Interviewer: The target is UPF0235 protein EC580_02265 from Acidithiobacillus sulfuriphilus: MNMGCLESRGEDLLLHIHVQPGAKSSAVVGRHGNAVKIRLRARPVEGAANAALCAFLCDRLGLSRRQVELLRGDSARDKVIAIHAPGSAARALLQEWTQDSSPATETP

The starting nanobody, numbered sequentially along its chain, is: QVQLVESGGGLVQPGRSLRLSCAASGYDLRSRIVAWYRQAPGKQRELVASISKGGLAAYADSVKGRFTISRDNGKNTVYLQMNSLKPEDTAVYYCNVYNSDYWGQGTQVTVSS

In silico complex, binder last:
Amino acid sequence: MNMGCLESRGEDLLLHIHVQPGAKSSAVVGRHGNAVKIRLRARPVEGAANAALCAFLCDRLGLSRRQVELLRGDSARDKVIAIHAPGSAARALLQEWTQDSSPATETP
Amino acid sequence: QVQLVESGGGLVQPGRSLRLSCAASGYDLRSRIVAWYRQAPGKQRELVASISKGGLAAYADSVKGRFTISRDNGKNTVYLQMNSLKPEDTAVYYCNVYNSDYWGQGTQVTVSS
Repeated sequence: MNMGCLESRGEDLLLHIHVQPGAKSSAVVGRHGNAVKIRLRARPVEGAANAALCAFLCDRLGLSRRQVELLRGDSARDKVIAIHAPGSAARALLQEWTQDSSPATETP
Repeated sequence: QVQLVESGGGLVQPGRSLRLSCAASGYDLRSRIVAWYRQAPGKQRELVASISKGGLAAYADSVKGRFTISRDNGKNTVYLQMNSLKPEDTAVYYCNVYNSDYWGQGTQVTVSS
């Protein structure tokens, strides 16, 4: 399995994210080293970025807030999120997010 | 700018079918991840189906075997074929690219006897 960005832990997945806050719009950029790069339309301050990231994941993956837990990186751009018991559609999207990305300029 | 337009919704009886369309302008859907979501009033938006860059489809458990996502690259359009509709499928349906902030108005699907 791809061990860099997305790790299996029983029914859970661990997602490694590189967050770029302060963007004009939120989007998944793609793989960035051993993390998924996500641009967030949020102020580049710790609390706003963390809240926006969790909300983005819930909204886009169809997860409840209880399924999304920030494990590490409260004050860092590199974060680890636990995703509890995601369904098959969410798993498929997460796997696609970990693929080698197009350059960031291809996302709107 | 990216614009996505959902269409094909309507009022139908349980057991009937609808086909939704997601058409894009100003953006090429051919090699992009595209996903369908739905949101009933007062509910959280839920992921229904996705189609990968390579054309692989994935579905929420609640719609597996009834819904089919597909892509027509010639028309720059993604479809959601919805068969055996149930009252629980009632929602506004949206399409999205790369799970971004760009959302259209959606298309209403109402399943009622």

Designer: Every structure and binding change here is a computational prediction, not an observation.

Interviewer: Take asparagine in place of Ser100 and leucine in place of Asp101, in CDR3. Ser100 touches target Ala27 and Arg60; Asp101 hydrogen-bonds to target Ser26 and salt-bridges Arg60. Is predicted affinity enhanced?

Designer: No, diminished, with no reliable binding arrangement. Losing the acid that pairs with target Arg60 may contribute, but the mutations aren't separated.

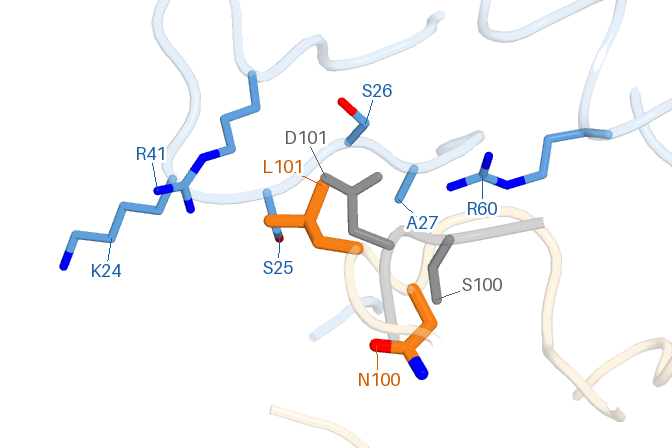
Asn100 and Leu101 overlaid on the earlier pose near target Ser26, Ala27 and Arg60, with old side chains gray, new ones orange and target residues blue. These views use one predicted model apiece and draw its polar contacts as dashes; the text goes by what most predictions agree on, which may be fewer bonds.

Interviewer: Now arginine in place of both Tyr59 and Ser100. In CDR2, Tyr59's backbone hydrogen-bonds to target Ser88. Is the binder predicted to be less effective?

Designer: Yes, less effective, without a dependable pose. Extra positive charge near target Arg60 could be unwelcome.

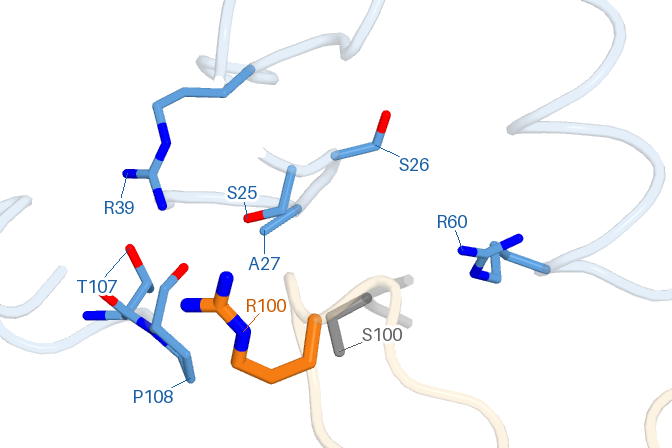
Arg100 overlaid on the earlier pose near target Ala27 and Arg60.

Interviewer: Is glutamate in place of Asp101, the partner of target Ser26 and Arg60, a predicted improvement or a liability?

Designer: A liability. The pose shifts, and Glu101 reaches target Ser25 and Arg39 instead. The shorter acid seems to suit this version of the loop, so the starting design remains the baseline.

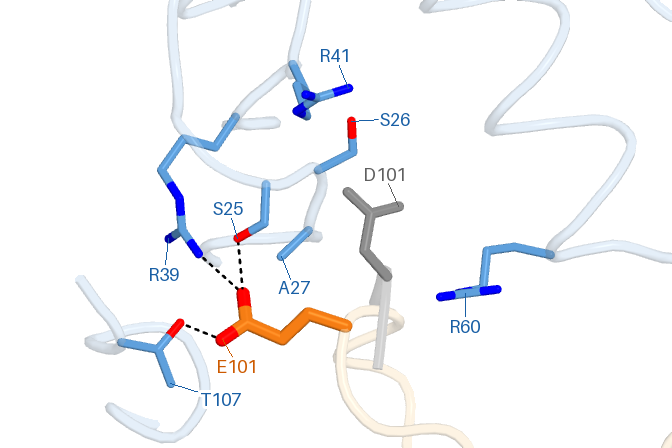
Glu101 with target Ser25, Arg39 and Arg60.

Interviewer: What's the predicted verdict on threonine in place of Ser52, arginine in place of Asn99 and proline in place of Ser100? Ser52 touches target Glu96, Asn99 meets Arg60 and Trp97, and Ser100 meets Ala27 and Arg60.

Designer: Favorable: stronger predicted binding, and a new baseline. In a shifted pose, Arg99 salt-bridges target Asp100 and hydrogen-bonds to Val29's backbone, while binder Tyr98 gains target Trp97. Thr52 and Pro100 make no lasting contact. Proline may stiffen the loop, but no single mutation can take the credit.

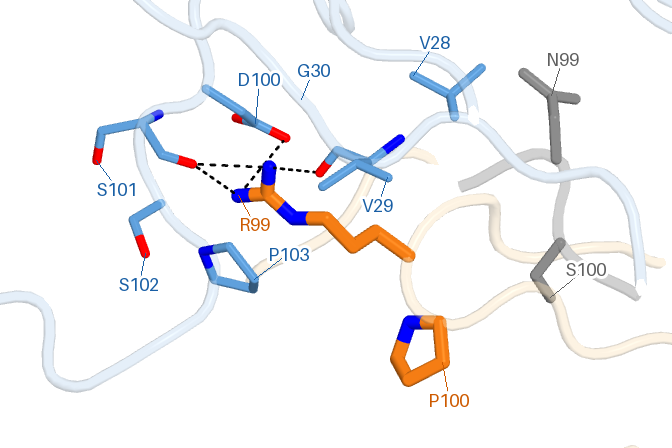
Arg99 and Pro100 near target Val29, Asp100 and Pro103, with the old binder overlaid on the new pose.

Interviewer: Next, methionine in place of Thr52, which is free of the target, and glutamate in place of Ala58, which rests against target Ser88 and Ala89. Is predicted affinity enhanced?

Designer: No, greatly diminished, and no trustworthy pose emerges. Perhaps a long, charged side chain fits poorly where alanine meets the helix, though methionine could also be responsible.

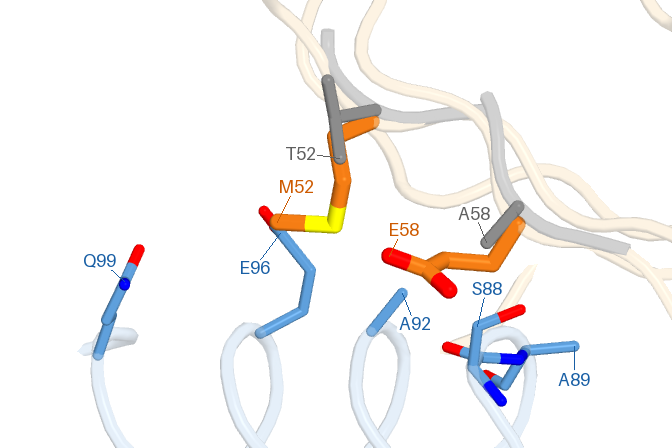
Glu58 and Met52 overlaid on the earlier pose near target Ser88, Ala89 and Glu96.

Interviewer: On this baseline, Asp101 touches target Ala27 and pairs with Arg60. Does glutamate in place of Asp101 make the modelled binder less effective?

Designer: No, about equally effective, so the baseline stays. Glu101 keeps both contacts. The acid's length probably matters less now that the backbone bonds to target Ser26 are already gone.

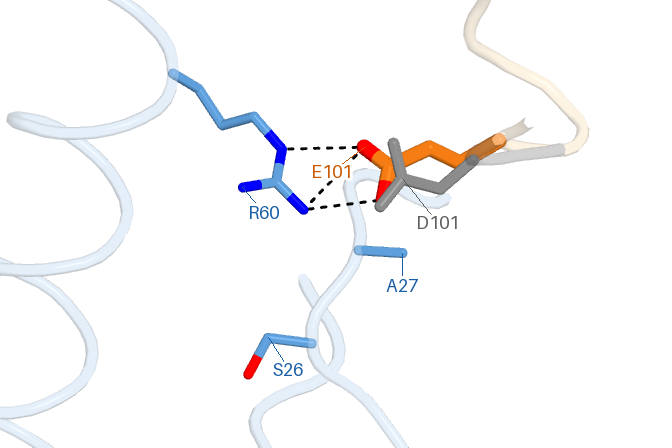
Glu101 with target Ser26, Ala27 and Arg60.

Interviewer: Consider aspartate in place of Ser50, leucine in place of Tyr98 and threonine in place of Arg99. Ser50 grazes target Ala89 and Ala92, Tyr98 contacts Val28, Trp97 and Asp100, and Arg99 also holds that aspartate. Predicted improvement or liability?

Designer: A severe liability, with no convincing pose. Burying an acid against the helix could be costly, and both CDR3 partners of target Asp100 disappear together.

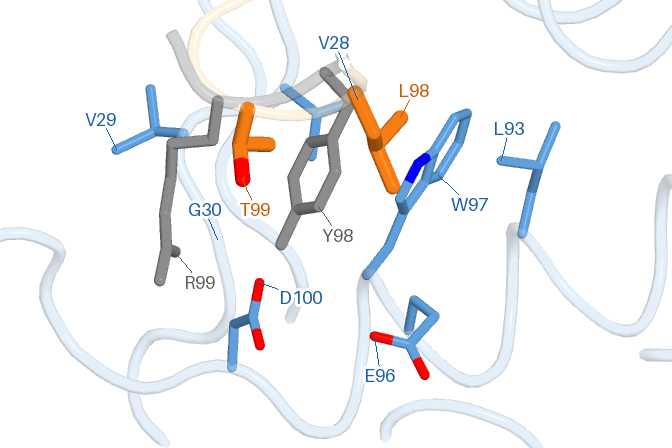
Leu98 and Thr99 overlaid on the earlier pose near target Val28, Trp97 and Asp100.

Interviewer: What's the computed verdict on leucine in place of Ile33, with glutamate in place of Asp101? Ile33, in CDR1, lies against target Leu93 and Glu96; Asp101 contacts Ala27 and Arg60.

Designer: Favorable: stronger computed binding, and both mutations carry forward. Leu33 keeps the same neighbors, and Glu101 keeps the salt bridge. Since glutamate alone is neutral on this baseline, leucine probably supplies the gain, perhaps because its branching fits the helix better.

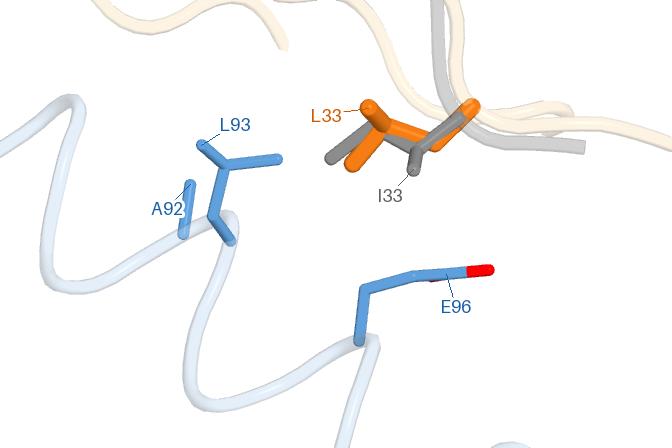
Leu33 with target Ala92, Leu93 and Glu96.

Interviewer: Now serine in place of Gly54, histidine in place of Tyr98 and proline in place of Arg99. Gly54 has no regular partner, Tyr98 touches target Val28, Glu96 and Trp97, and Arg99 bonds to the backbone of target Asp100. Is predicted affinity enhanced?

Designer: No, sharply diminished. The binder moves, bringing Ser54 to target Asp59 and His98 to Gly62 and Gly87, while Pro99 only skims the surface. These contacts apparently cannot replace those around target Trp97.

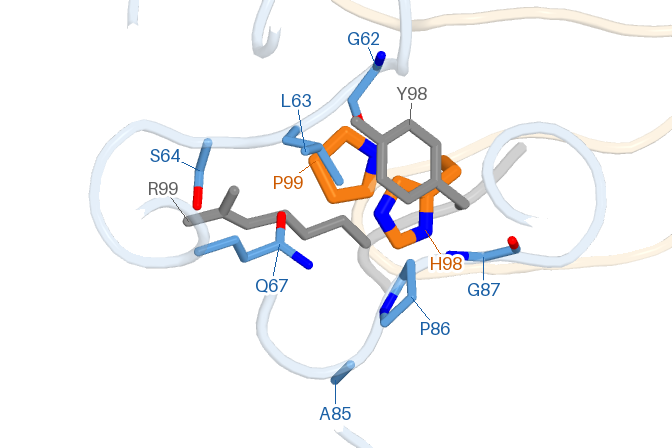
His98 and Pro99 near target Gly62, Ser64 and Gly87, with the old binder overlaid on the new pose.

Interviewer: Take phenylalanine in place of Tyr98, asparagine in place of Arg99 and arginine in place of Glu101. The old residues bond to target Glu96, Asp100 and Arg60, respectively. Is the binder predicted to be less effective?

Designer: Yes, far less, with no credible pose. Reversing the charge opposite target Arg60 is a plausible cause, though it isn't isolated.

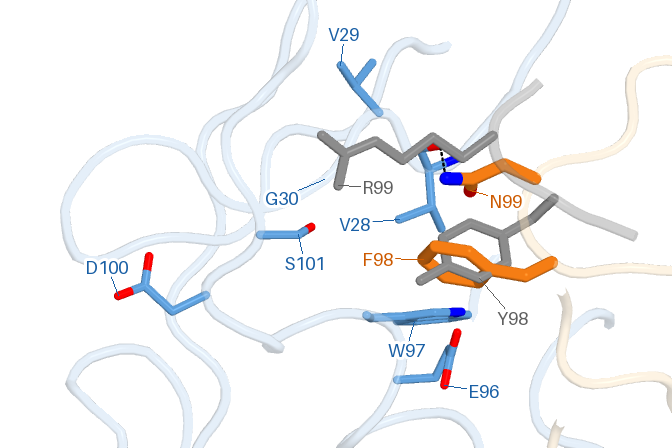
Phe98 and Asn99 near target Val28, Trp97 and Asp100.

Interviewer: How about histidine in place of Leu33, leucine in place of Ala58 and tryptophan in place of Tyr59? All face one target helix: Leu33 at Leu93 and Glu96, Ala58 at Ser88 and Ala89, Tyr59 at Ser88. Does modelled binding improve or suffer?

Designer: It suffers badly. His33 and Leu58 keep their neighbors, but Trp59 loses the backbone hydrogen bond. Bulkier side chains, and a polar ring beside target Leu93, may spoil the fit.

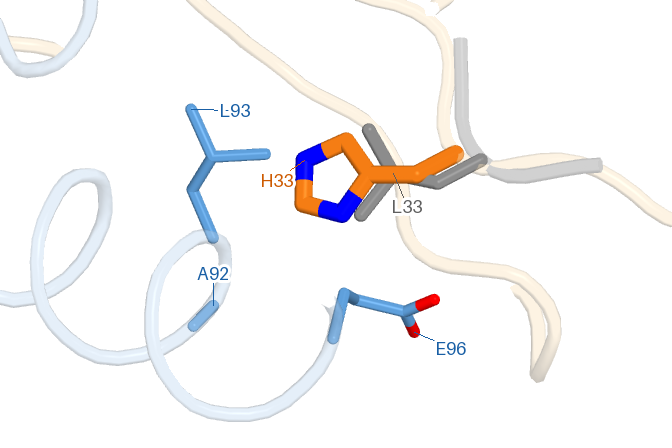
His33 with target Ala92, Leu93 and Glu96.

Interviewer: What's the predicted verdict on just proline in place of Arg99, which bonds to target Asp100's backbone?

Designer: Unfavorable: weaker predicted binding. Pro99 finds no stable partner, and binder Tyr98 loses its packing against target Glu96. Proline seems to remove a contact without offering another.

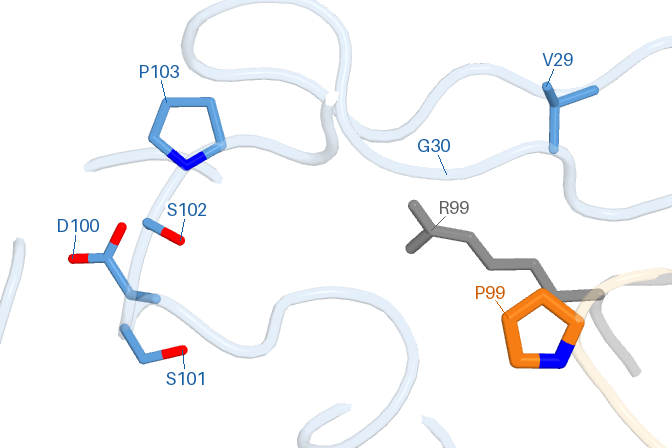
Pro99 near target Val29, Gly30 and Asp100.

Interviewer: Next, glutamate in place of Leu56, which has no consistent target contact, and histidine in place of Tyr98, beside target Val28, Glu96 and Trp97. Is computed affinity enhanced?

Designer: No, comparable, so neither is kept. Glu56 stays unengaged. The pose shifts, and His98 meets target Arg60, Leu93 and Trp97, while binder Leu47 and Tyr59 lose contacts. Gains and losses may cancel.

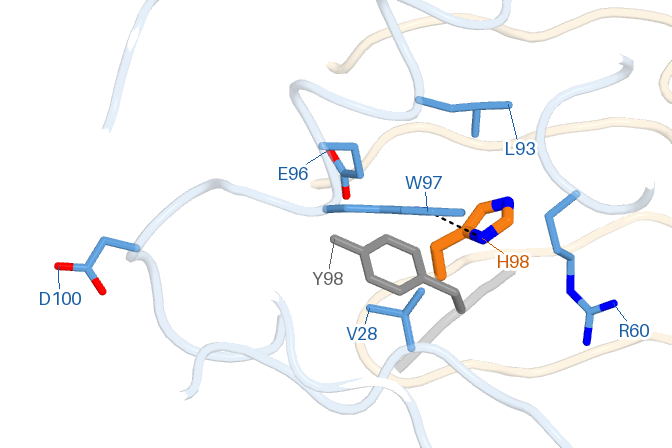
His98 with target Arg60, Leu93 and Trp97.

Interviewer: Pair histidine in place of that same Tyr98 with leucine in place of Pro100, which stays clear of the target. Is the modelled binder less effective?

Designer: Yes, less effective. Both new residues make backbone bonds to target Arg60, but binder Glu101 trades its salt bridge there for one with target Arg39. Histidine is tolerated in the previous variant, so I suspect losing proline lets the loop rearrange.

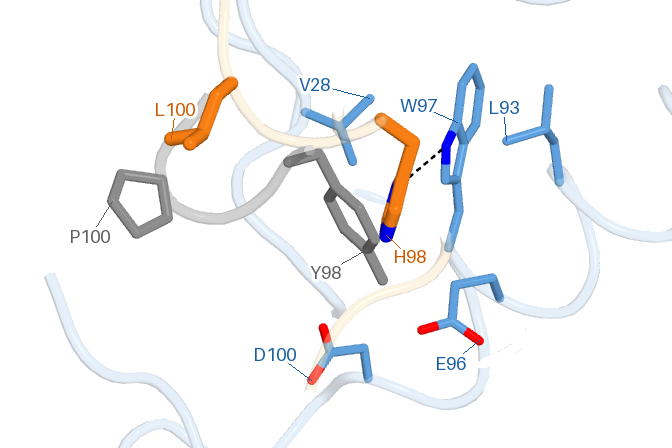
His98 and Leu100 near target Val28, Glu96 and Trp97.

Interviewer: Is isoleucine in place of Arg99, again giving up the bond to target Asp100's backbone, a predicted improvement or a liability?

Designer: It improves predicted binding and becomes the baseline. Ile99 settles against target Trp97, and binder Arg32 gains a salt bridge with Glu96, although binder Leu47 and Tyr59 lose contacts. Unlike proline, isoleucine projects a branched hydrophobic group, which plausibly suits the tryptophan ring.

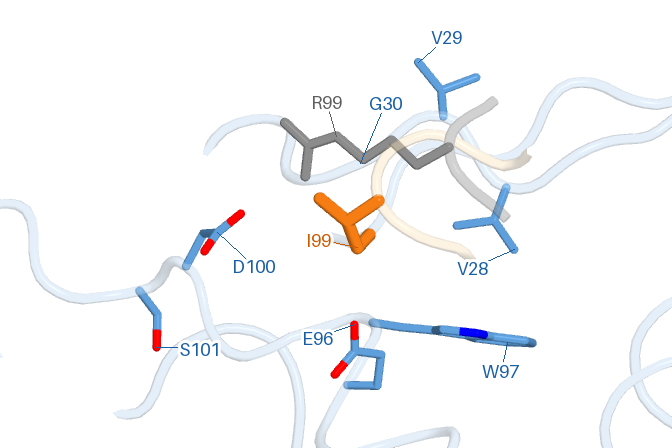
Ile99 with target Val28, Glu96 and Trp97.

Interviewer: Tyr98 now contacts target Val28, Arg60, Leu93 and Trp97. What's the computed verdict on proline in place of Tyr98?

Designer: Favorable: stronger computed binding, so it carries forward. Pro98 only brushes the target, so its own contacts don't explain this. Binder Ile99 gains target Val28, Leu47 regains Ala89, and Tyr59 bonds to Ser88 again. A compact, rigid residue may position its neighbors better.

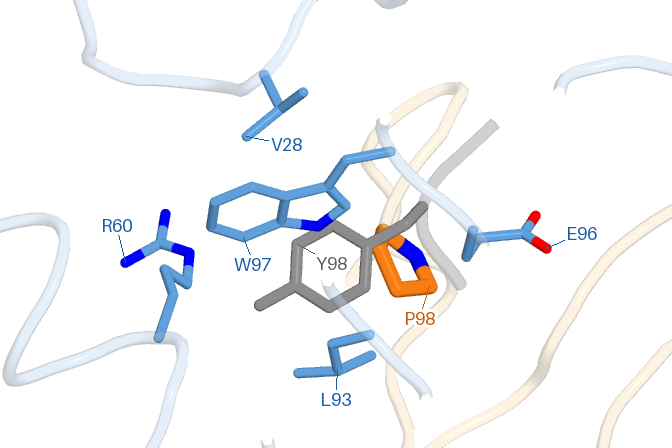
Pro98 near target Val28, Leu93 and Trp97.

Interviewer: Does serine in place of Lys53, a CDR2 residue touching target Pro103, enhance predicted affinity?

Designer: No, it's comparable, and lysine stays. Ser53 loses the contact, suggesting that this touch on a target loop contributes little.

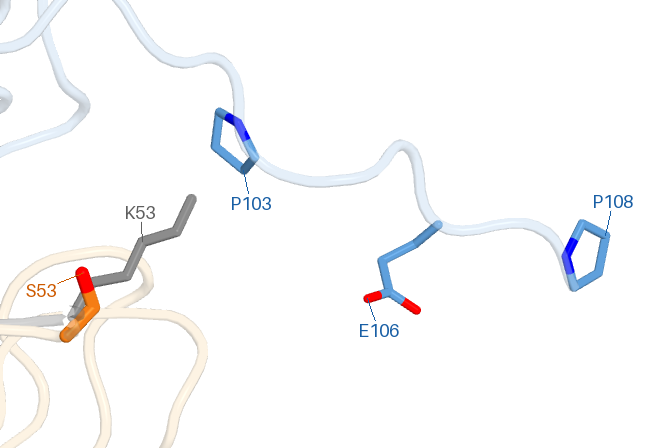
Ser53 near target Pro103, Glu106 and Pro108.

Interviewer: Which design comes out best overall?

Designer: The variant with Leu33, Thr52, Pro98, Ile99, Pro100 and Glu101, predicted to bind far better than the start: QVQLVESGGGLVQPGRSLRLSCAASGYDLRSRLVAWYRQAPGKQRELVASITKGGLAAYADSVKGRFTISRDNGKNTVYLQMNSLKPEDTAVYYCNVPIPEYWGQGTQVTVSS

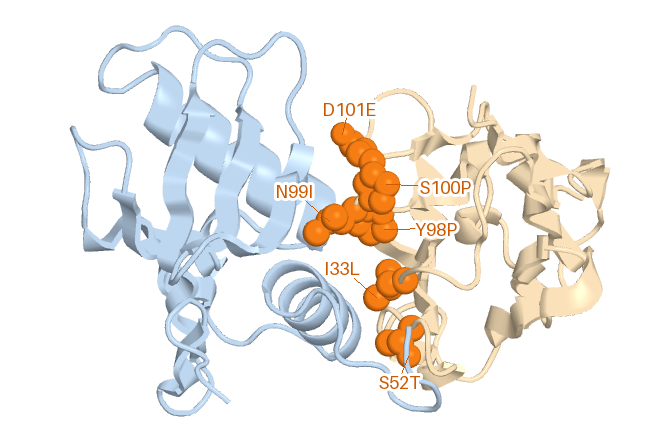
The final complex, with the target pale blue, the binder pale orange and side chains that differ from the start as orange spheres.

Interviewer: What does this target want from a binder?

Designer: The predictions favor hydrophobic coverage with charged partners alongside. Binder Leu33 and framework Leu47 cover the helix around target Leu93, while Ile99 meets target Val28 and Trp97. Target Arg60 takes an acid at binder position 101 and aromatic support from framework Tyr37 and Trp103. Binder Arg32 and Arg45 pair with target Glu96 and Asp59, respectively, and binder Tyr59's backbone bonds to target Ser88.

In CDR3, the predictions favor prolines flanking Ile99, but not proline at 99 itself. They also argue against losing the acid at 101, enlarging Ala58, or placing histidine at 33 or aspartate at 50, although those warnings come from combined mutations and are less certain.